Changing a minibinder for a Synechococcus DUF4402 protein

The target is a DUF4402 domain-containing protein from Synechococcus.

Target sequence: MDFLPKSTIWLIAAGLATPLSPALAQTGGQFTLAASFAYSYEQIQHGSTTFTGGNLEGGATIVSGQGALFPAGQNFLQSCVVFSEESAGGLSLTAPCTLTETKEYGGDTLFFVSIRDQGGVADPSSGGAGRMNLVGGTGKYADVTGQCSYETQYLNASTLVTTAECAWSQP

Starting binder: SEEEERGKRRVEILHRFIKLNAKDPEDREEAYDQVETMIKNDKKLDEETKKKLLKLLEELRKE

A model of the two together, with the target as the first chain:
């Protein structure tokens, strides 16, 4: 008699009590990021339209930051998949990416998607600029949102650098 | 100008990135040479802006 009602009541009450404290404690901030990458792209054509696909792999560092999530000096491993289409009507480029903390920072991952607004693909003379949308992550980056403006410069056939200025928020 | 100010912020960000990540003096100098080449090759920058950015880079790399 006493075992069943008391155990059930306590389990139900305990399960309802805990919002995620860290996600609720941080409201937002700004940071700047720099990264360097090796890139590997392949291209095909459908008539006058060029499609480019490939990947970026490299490292990113927080150069300056506010708040607990993005301290200056923090490093990430960064991986992206890149999709691009170029025709007489212009260029479209989208790159979903992960920033994974190194072990000393806990190994949590931030998700973002880069979108090109200006410039070319793999062209050292023009580079590119666009936006990044921060779209959550794991652990401490759960429910992070934000936007960055970025600039990319292609250094050669396999290497690029990116700088970004970001604003973020978290519920 | 707006383009000049964006260029200055980019150079400052890359300088900080180099100082945080390139600990060997030879690696540091190679990284600064890459930034110099990046500025020289940027067709969106006029020559006066390139000159200002290269001067900024030289001042920062002496720190």
């Amino acid at each position: 008699m006493d075992f069943l009602p008391k155990s059930t009541i306590w389990l139900i009450a305990a399960g309802l009590a805990t919002p995620l404290s860290p996600a609720l404690a941080q409201t937002g901030g700004q940071f700047t990021l720099a990264a360097s990458f090796a890139y590997s792209y392949e291209q095909i054509q459908h008539g006058s339209t060029t499609f480019t696909g490939g990947n970026l792999e490299g490292g990113a560092t927080i150069v300056s930051g506010q708040g607990a999530l993005f301290p200056a000096g923090q490093n990430f491993l960064q991986s992206c998949v890149v999709f691009s289409e170029e025709s007489a009507g212009g260029l479209s480029l989208t790159a979903p990416c992960t920033l994974t903390e190194t072990k000393e920072y806990g190994g949590d991952t931030l998700f973002f998607v880069s979108i090109r607004d200006q410039g070319g693909v793999a062209d050292p003379s023009s580079g590119g600029a666009g936006r990044m949308n921060l779209v959550g992550g794991t652990g401490k980056y759960a429910d992070v949102t934000g936007q960055c403006s970025y600039e990319t410069q292609y250094l050669n056939a396999s290497t690029l650098v990116t700088t970004a200025e970001c604003a973020w928020s978290q519920p | 100008s707006e383009e000049e100010e964006r260029g200055k912020r980019r150079v400052e960000i890359l300088h900080r990135f180099i100082k945080l990540n390139a600990k060997d003096p030879e690696d540091r100098e190679e990284a600064y040479d890459q930034v110099e080449t990046m500025i020289k090759n940027d067709k969106k920058l006029d020559e006066e802006t390139k000159k200002k950015l290269l001067k900024l880079l030289e001042e920062l790399r002496k720190e």

Nothing here is measured in the lab: all structures and outcomes are computed predictions.

The first candidate changes the binder's Met38 to Ile in helix 2 and Lys44 to Tyr in the loop after it. The starting design has no reliable placement on the target, so neither old residue has a known partner. The pair is expected to leave the complex about as it was. The candidate has no settled position either, and the starting design remains the current lead.

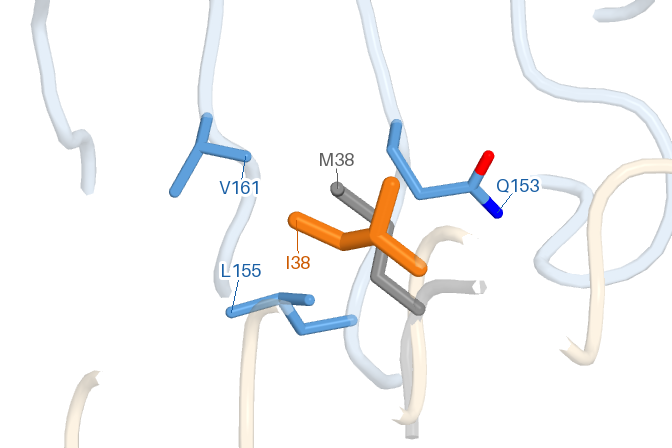
Met38 to Ile near target Gln153, Leu155 and Val161, with the old side chain gray, the new one orange and target residues blue. Here and below, any dashes link polar atoms that lie close in one sampled model; the description keeps to bonds found in a majority of the models.

Next comes Arg9 to Leu in helix 1, again with no contacts to go on. The calculation suggests poorer binding, and Arg9 stays. Leucine replaces a long, positive side chain with a shorter, greasy one, but without a trustworthy complex the reason for the loss is unclear.

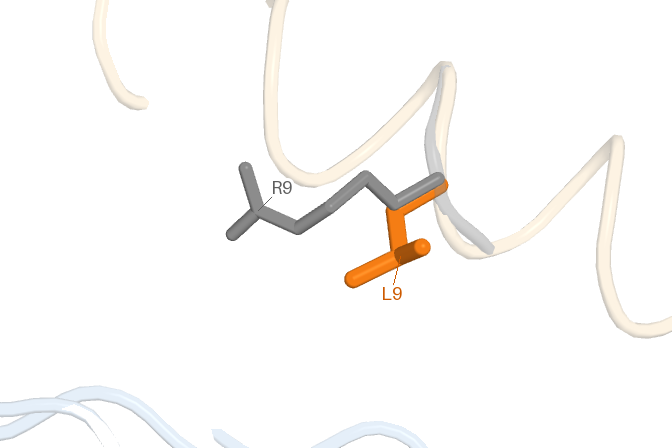
Arg9 to Leu, with the old binder laid onto the new pose and no target residue close enough to draw.

Another candidate pairs Arg9 to His with Asn41 to Thr in helix 2, neither with an established partner. With these changes, predicted affinity decreases, and both are dropped. The placement is still uncertain. Two different replacements of Arg9 have now accompanied a loss, which hints that arginine is useful there, although Thr41 could share the blame.

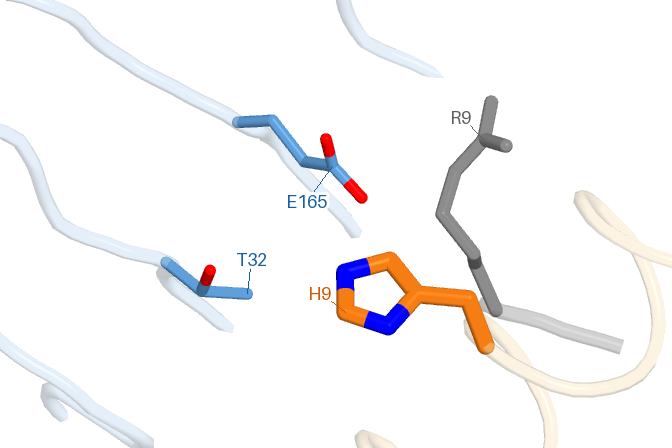
Arg9 to His, shown with target Thr32 and Glu165.

Still working from the unplaced starting design, the next candidate changes Asn41 to Arg and the adjoining loop residue Asp42 to Asn. The model estimates that this boosts binding, and the candidate becomes the current lead. The binder now takes a definite position on the target's strands and a nearby loop. Arg41 lies against target Pro124 and hydrogen bonds to the backbone of target Leu155, while Asn42 brushes target Ser125, Ser126 and Gln153. Arginine's reach plausibly supplies an anchor, though removing aspartate's negative charge may also help.

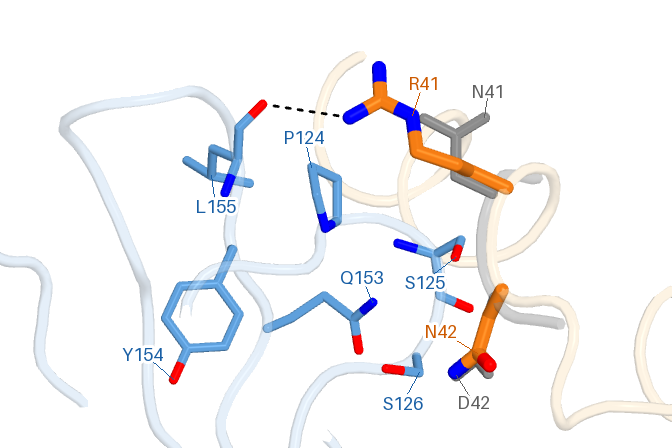
Asn41 to Arg and Asp42 to Asn, with target Pro124, Ser125, Ser126, Gln153, Tyr154 and Leu155.

In helix 1, Arg10 to His comes with Ile13 to Tyr. Arg10 forms a salt bridge with target Glu151 and touches Thr163, and Ile13 nestles among target Thr32, Val63, Thr163 and Glu165. The binder's modelled grip loosens greatly, so the current lead stands. The candidate has no dependable placement. Histidine probably cannot keep the salt bridge, and tyrosine may be too bulky for the isoleucine's spot, but the two effects cannot be separated.

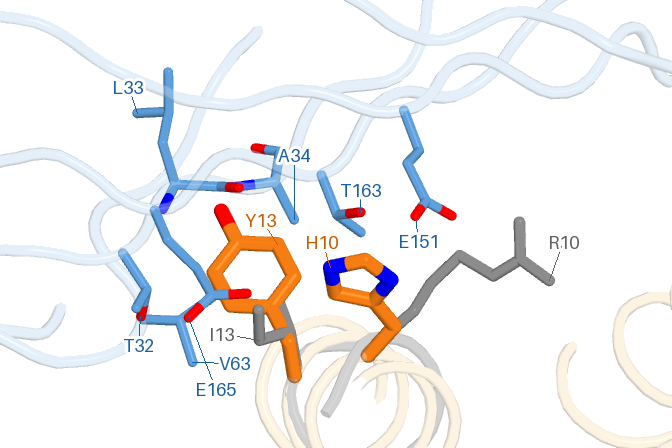
Arg10 to His and Ile13 to Tyr laid onto the earlier pose, with target residues including Thr32, Val63, Glu151, Thr163 and Glu165.

The following candidate changes Arg10 to Met, at that same salt bridge, and Arg16 to Lys, where helix 1 rests on target Val63. The pair is predicted to be favorable for binding and is carried forward. Met10 lies against target Gln153, and Lys16 keeps the Val63 contact. Elsewhere, binder Arg6 takes over the bridge to target Glu151 and binder Phe17 gains target Ser36, while binder Met38 loses target Val161. Methionine may suit this spot because it offers flexible packing while another residue covers the charge, though Lys16 could contribute too.

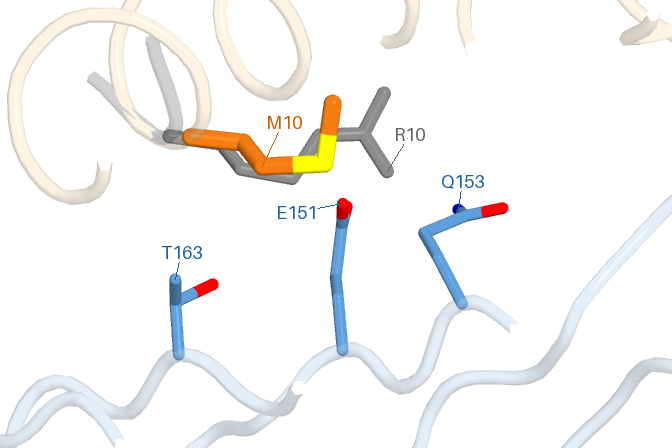
Arg10 to Met, shown with target Glu151, Gln153 and Thr163.

Arg9 to Asn is then tried with Asn42 to Gln. In the current lead, Arg9 forms a salt bridge with target Glu165, and Asn42 grazes target Ser125, Ser126 and Gln153. These changes are expected to weaken the complex greatly, and neither is kept. The binder's position becomes uncertain. Short, neutral asparagine cannot make the salt bridge, which fits the earlier losses at position 9, although the longer Gln42 is not tested alone.

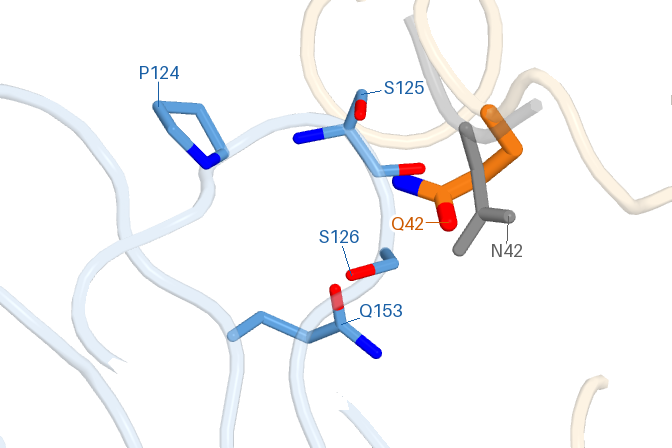
Asn42 to Gln laid onto the earlier pose, with target Pro124, Ser125, Ser126 and Gln153.

The next changes are Met10 to Arg and Ala22 to Ile. Met10 rests on target Gln153, while Ala22, in the loop after helix 1, has no steady partner. The calculation suggests much poorer binding, and the current lead is unchanged. No clear complex emerges. Arg10 was compatible with a well-defined complex earlier, so its return may not be the whole story: a branched isoleucine could also disturb the loop.

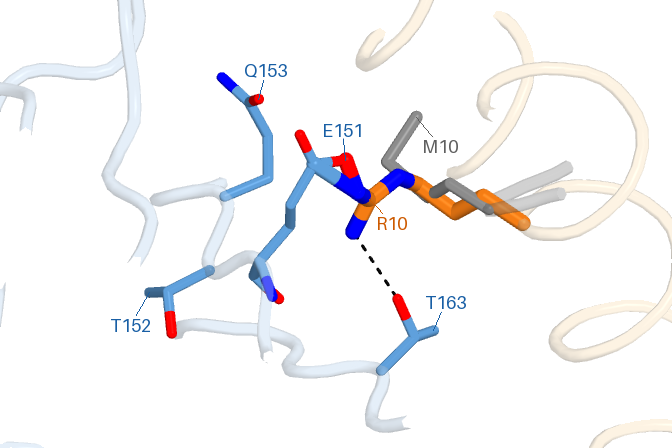
Met10 to Arg, shown with target Glu151, Thr152, Gln153 and Thr163.

Arg6 to Lys in helix 1 arrives with Asp27 to Ser in helix 2. Arg6 holds the salt bridge to target Glu151, and Asp27 makes no lasting target contact. Predicted affinity increases, making this the current lead. Lys6 only skims Glu151 and Ser27 stays off the target, but binder Arg9 now packs against target Glu165 and binder Leu20 against target Thr61. Helix 1 may be seated a little better, though the contacts of the changed residues do not explain the gain.

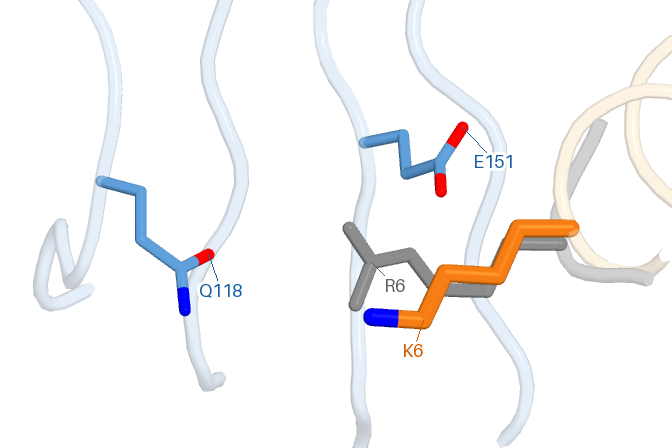
Arg6 to Lys, shown with target Gln118 and Glu151.

Further along helix 1, a candidate combines Phe17 to Leu with Leu20 to Thr. Phe17 covers target Ala34, Ala35, Ser36 and Thr61, and Leu20 also leans on Thr61. The model estimates sharply diminished binding, so both changes are discarded. The binder no longer settles in one place. Small side chains on a strand leave a shallow surface that suits a flat ring, and shrinking both binder residues probably leaves it poorly covered.

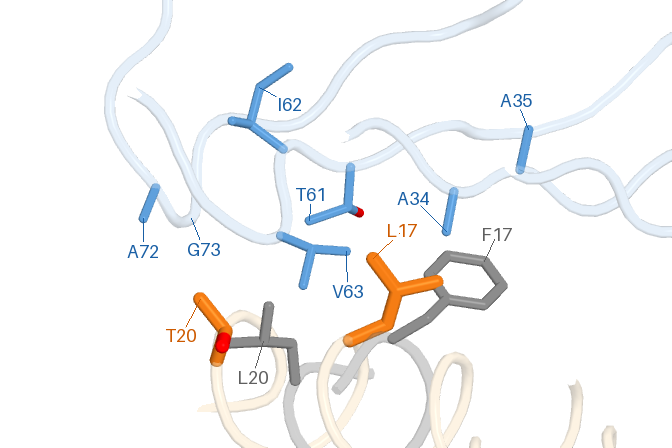
Phe17 to Leu and Leu20 to Thr, with target residues including Ala34, Ala35, Thr61, Val63 and Gly73.

Leu20 to Met is next, together with Lys43 to Phe in the loop after helix 2. Leu20 touches target Thr61, while Lys43 lies against target Ser125 and shares a backbone-to-backbone hydrogen bond with it. The computed grip is much looser, and the current lead stays. Met20 contacts target Val63 instead of Thr61. Phe43 keeps the backbone bond and touches both Ser125 and Ser126. Leaving Thr61, or putting a greasy ring beside polar serines, could be costly, but these modest shifts do not readily explain so large a drop.

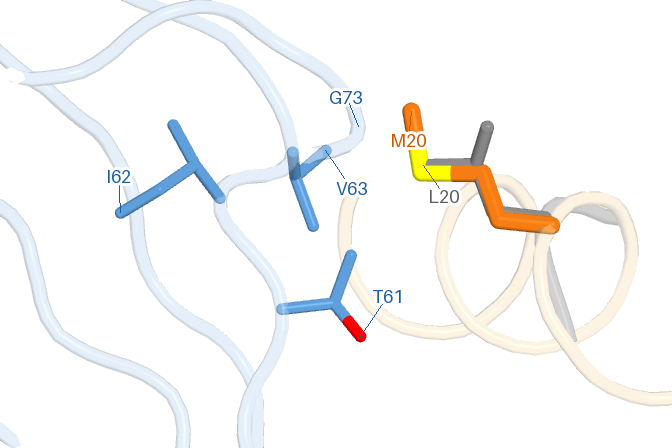
Leu20 to Met, shown with target Thr61, Ile62, Val63 and Gly73.

Three changes come together now: Lys6 to Asn, Phe17 to Asp and Asn42 to Arg. Lys6 and Asn42 make only glancing contacts, whereas Phe17 spans the target patch around Ala34. The set is predicted to be strongly unfavorable and is left behind. The model cannot place this binder with any certainty. The likeliest cause is Asp17, which would bury a charge where a nonpolar ring sat, though the other two changes may add to the damage.

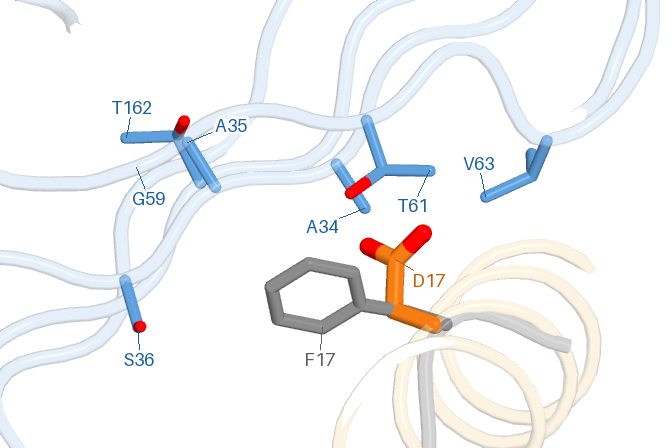
Phe17 to Asp laid onto the earlier pose, with target residues including Ala34, Ala35, Ser36 and Thr61.

Leu14 to Ala is tried alone. This helix 1 leucine sits against target Val161 and Thr163. The change is expected to weaken the complex severely, so Leu14 stays. The binder loses its defined position, and here a single change is responsible. Alanine is probably too short to fill the space between helix and strand, removing hydrophobic packing that holds them together.

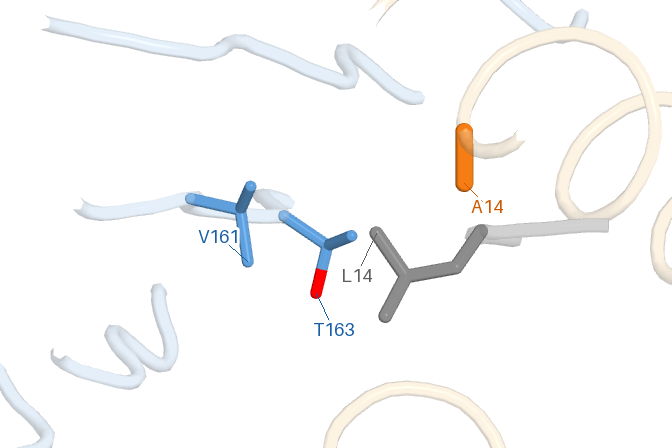
Leu14 to Ala, shown with target Val161 and Thr163.

Another single change is Leu20 to Tyr, where the leucine touches target Thr61. The calculation suggests better binding, and this becomes the current lead. Tyr20 keeps Thr61 and adds target Val63 and Gly73. Its broad ring seems to span a patch that leucine and methionine each cover only in part, and glycine, having no side chain, can let a ring come close.

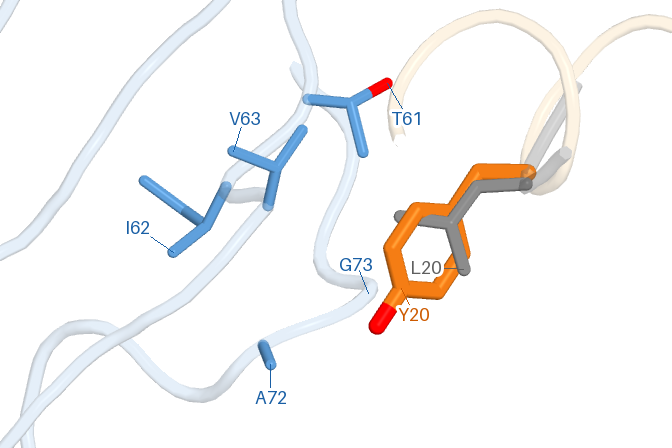
Leu20 to Tyr, shown with target Thr61, Ile62, Val63, Ala72 and Gly73.

The next candidate changes Arg9 to Gly and Lys16 to Arg. Arg9 now hydrogen bonds to target Thr32 as well as pairing with Glu165, and Lys16 rests on target Val63. Predicted affinity falls steeply, and neither change survives. No reliable arrangement is found. Since Arg16 was present in an earlier well-placed design, suspicion falls mainly on glycine, which removes the salt bridge and tends to destabilize helices.

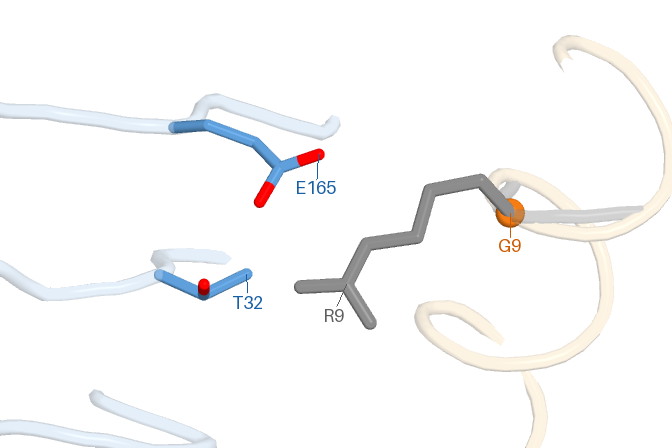
Arg9 to Gly laid onto the earlier pose, with target Thr32 and Glu165.

Met10 to Glu is paired with Phe17 to Tyr. Met10 contacts target Gln153, and Phe17 lies over target Ala34, Ala35, Ser36 and Thr61. The model estimates greatly diminished binding, and the current lead holds. Glu10 only grazes target Thr163. Tyr17 keeps Ser36 and Thr61, even hydrogen bonding to the latter, but leaves both alanines, and binder Lys44 loses target Ser126. The new bond may not repay the lost nonpolar packing, and Glu10 may be repelled by target Glu151.

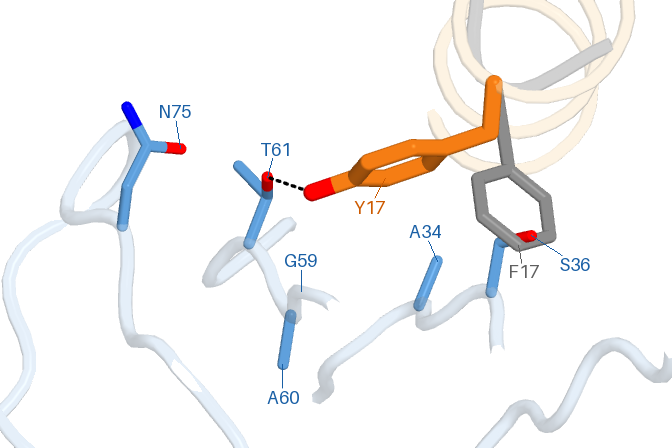
Phe17 to Tyr, with the old binder laid onto the new pose and target residues including Ala34, Ser36, Thr61 and Asn75.

Met10 to His then comes with Gln34 to Tyr in helix 2. The old residues touch target Gln153 and Leu155, respectively. The predicted grip loosens greatly, so both are set aside. The binder's placement is again unresolved. Rigid rings may fit this strand less easily than flexible chains, but either change could be responsible.

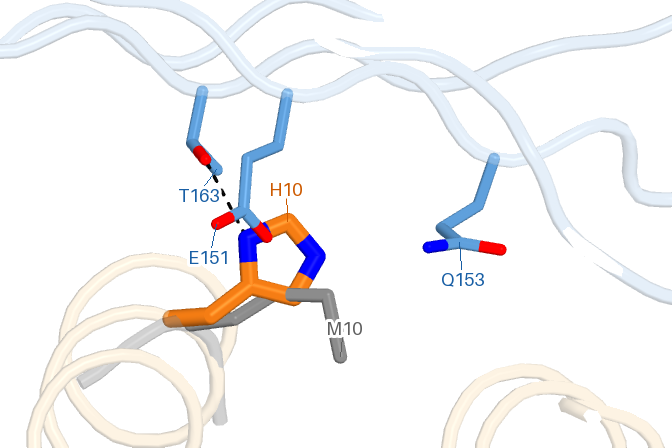
Met10 to His, shown with target Glu151, Gln153 and Thr163.

Another candidate changes Glu5 to Ala in helix 1, Val35 to Ile in helix 2 and Leu45 to Tyr in the following loop. None of the old residues steadily touches the target. The trio is predicted to be favorable for binding and is kept. Ala5 and Ile35 remain off the interface, and Tyr45 brushes target Gln153. Binder Asn42 gains a hydrogen bond to Gln153, while binder Lys44 loses target Ser126. The changes may help by adjusting the loop or steadying the fold, but none can be credited alone.

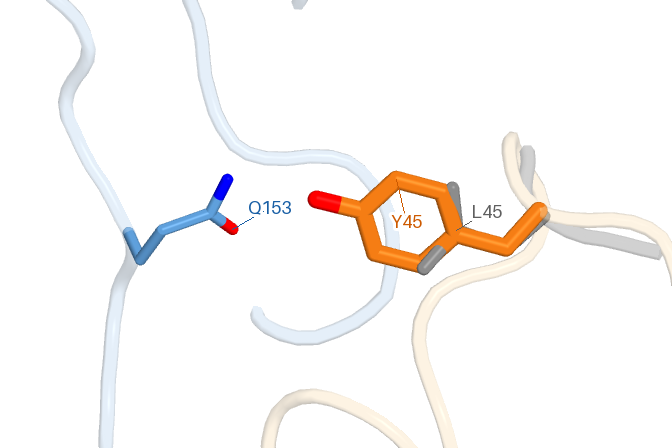
Leu45 to Tyr, shown with target Gln153.

That candidate is the best overall, with a confidently modelled interface and far better predicted binding than the start. It carries Glu5 to Ala, Arg6 to Lys, Arg10 to Met, Arg16 to Lys, Leu20 to Tyr, Asp27 to Ser, Val35 to Ile, Asn41 to Arg, Asp42 to Asn and Leu45 to Tyr.

Final binder: SEEEAKGKRMVEILHKFIKYNAKDPESREEAYDQIETMIKRNKKYDEETKKKLLKLLEELRKE

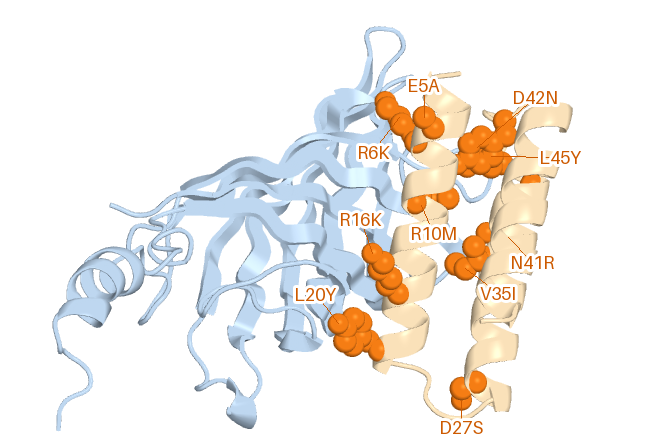
The whole final complex, with the target pale blue, the binder pale orange and side chains that differ from the start as orange spheres.

Against this target, the predictions favor a helix that lays sizeable, mostly nonpolar side chains across the strands. Binder Ile13 and Leu14 cover the area around target Thr163, Phe17 offers a plain aromatic ring to target Ala34 and Ala35, and Tyr20 spreads over target Thr61, Val63 and Gly73. The evidence is cleanest for Leu14 and Tyr20, each tested by a single change. Around them, the favored design has a long, positive Arg9 for target Glu165, a flexible, neutral Met10 on target Gln153, Lys16 on target Val63 and Asn21 hydrogen bonded to target Thr61.

The predictions also favor a second, more polar hold from helix 2 and its loop. Binder Gln34 and Met38 rest on target Leu155, and Arg41 hydrogen bonds to the target backbone at Pro124, Tyr154 and Leu155. Binder Asn42 bonds to target Gln153, and Lys43 pairs backbones with target Ser125.

The changes to avoid, by these predictions, are shrinking Leu14, replacing Arg9 or Phe17, and putting histidine or a charge at position 10. Rings at binder positions 13, 34 and 43 are also suspect, though each appears only alongside another change, as do all the replacements at positions 10 and 17.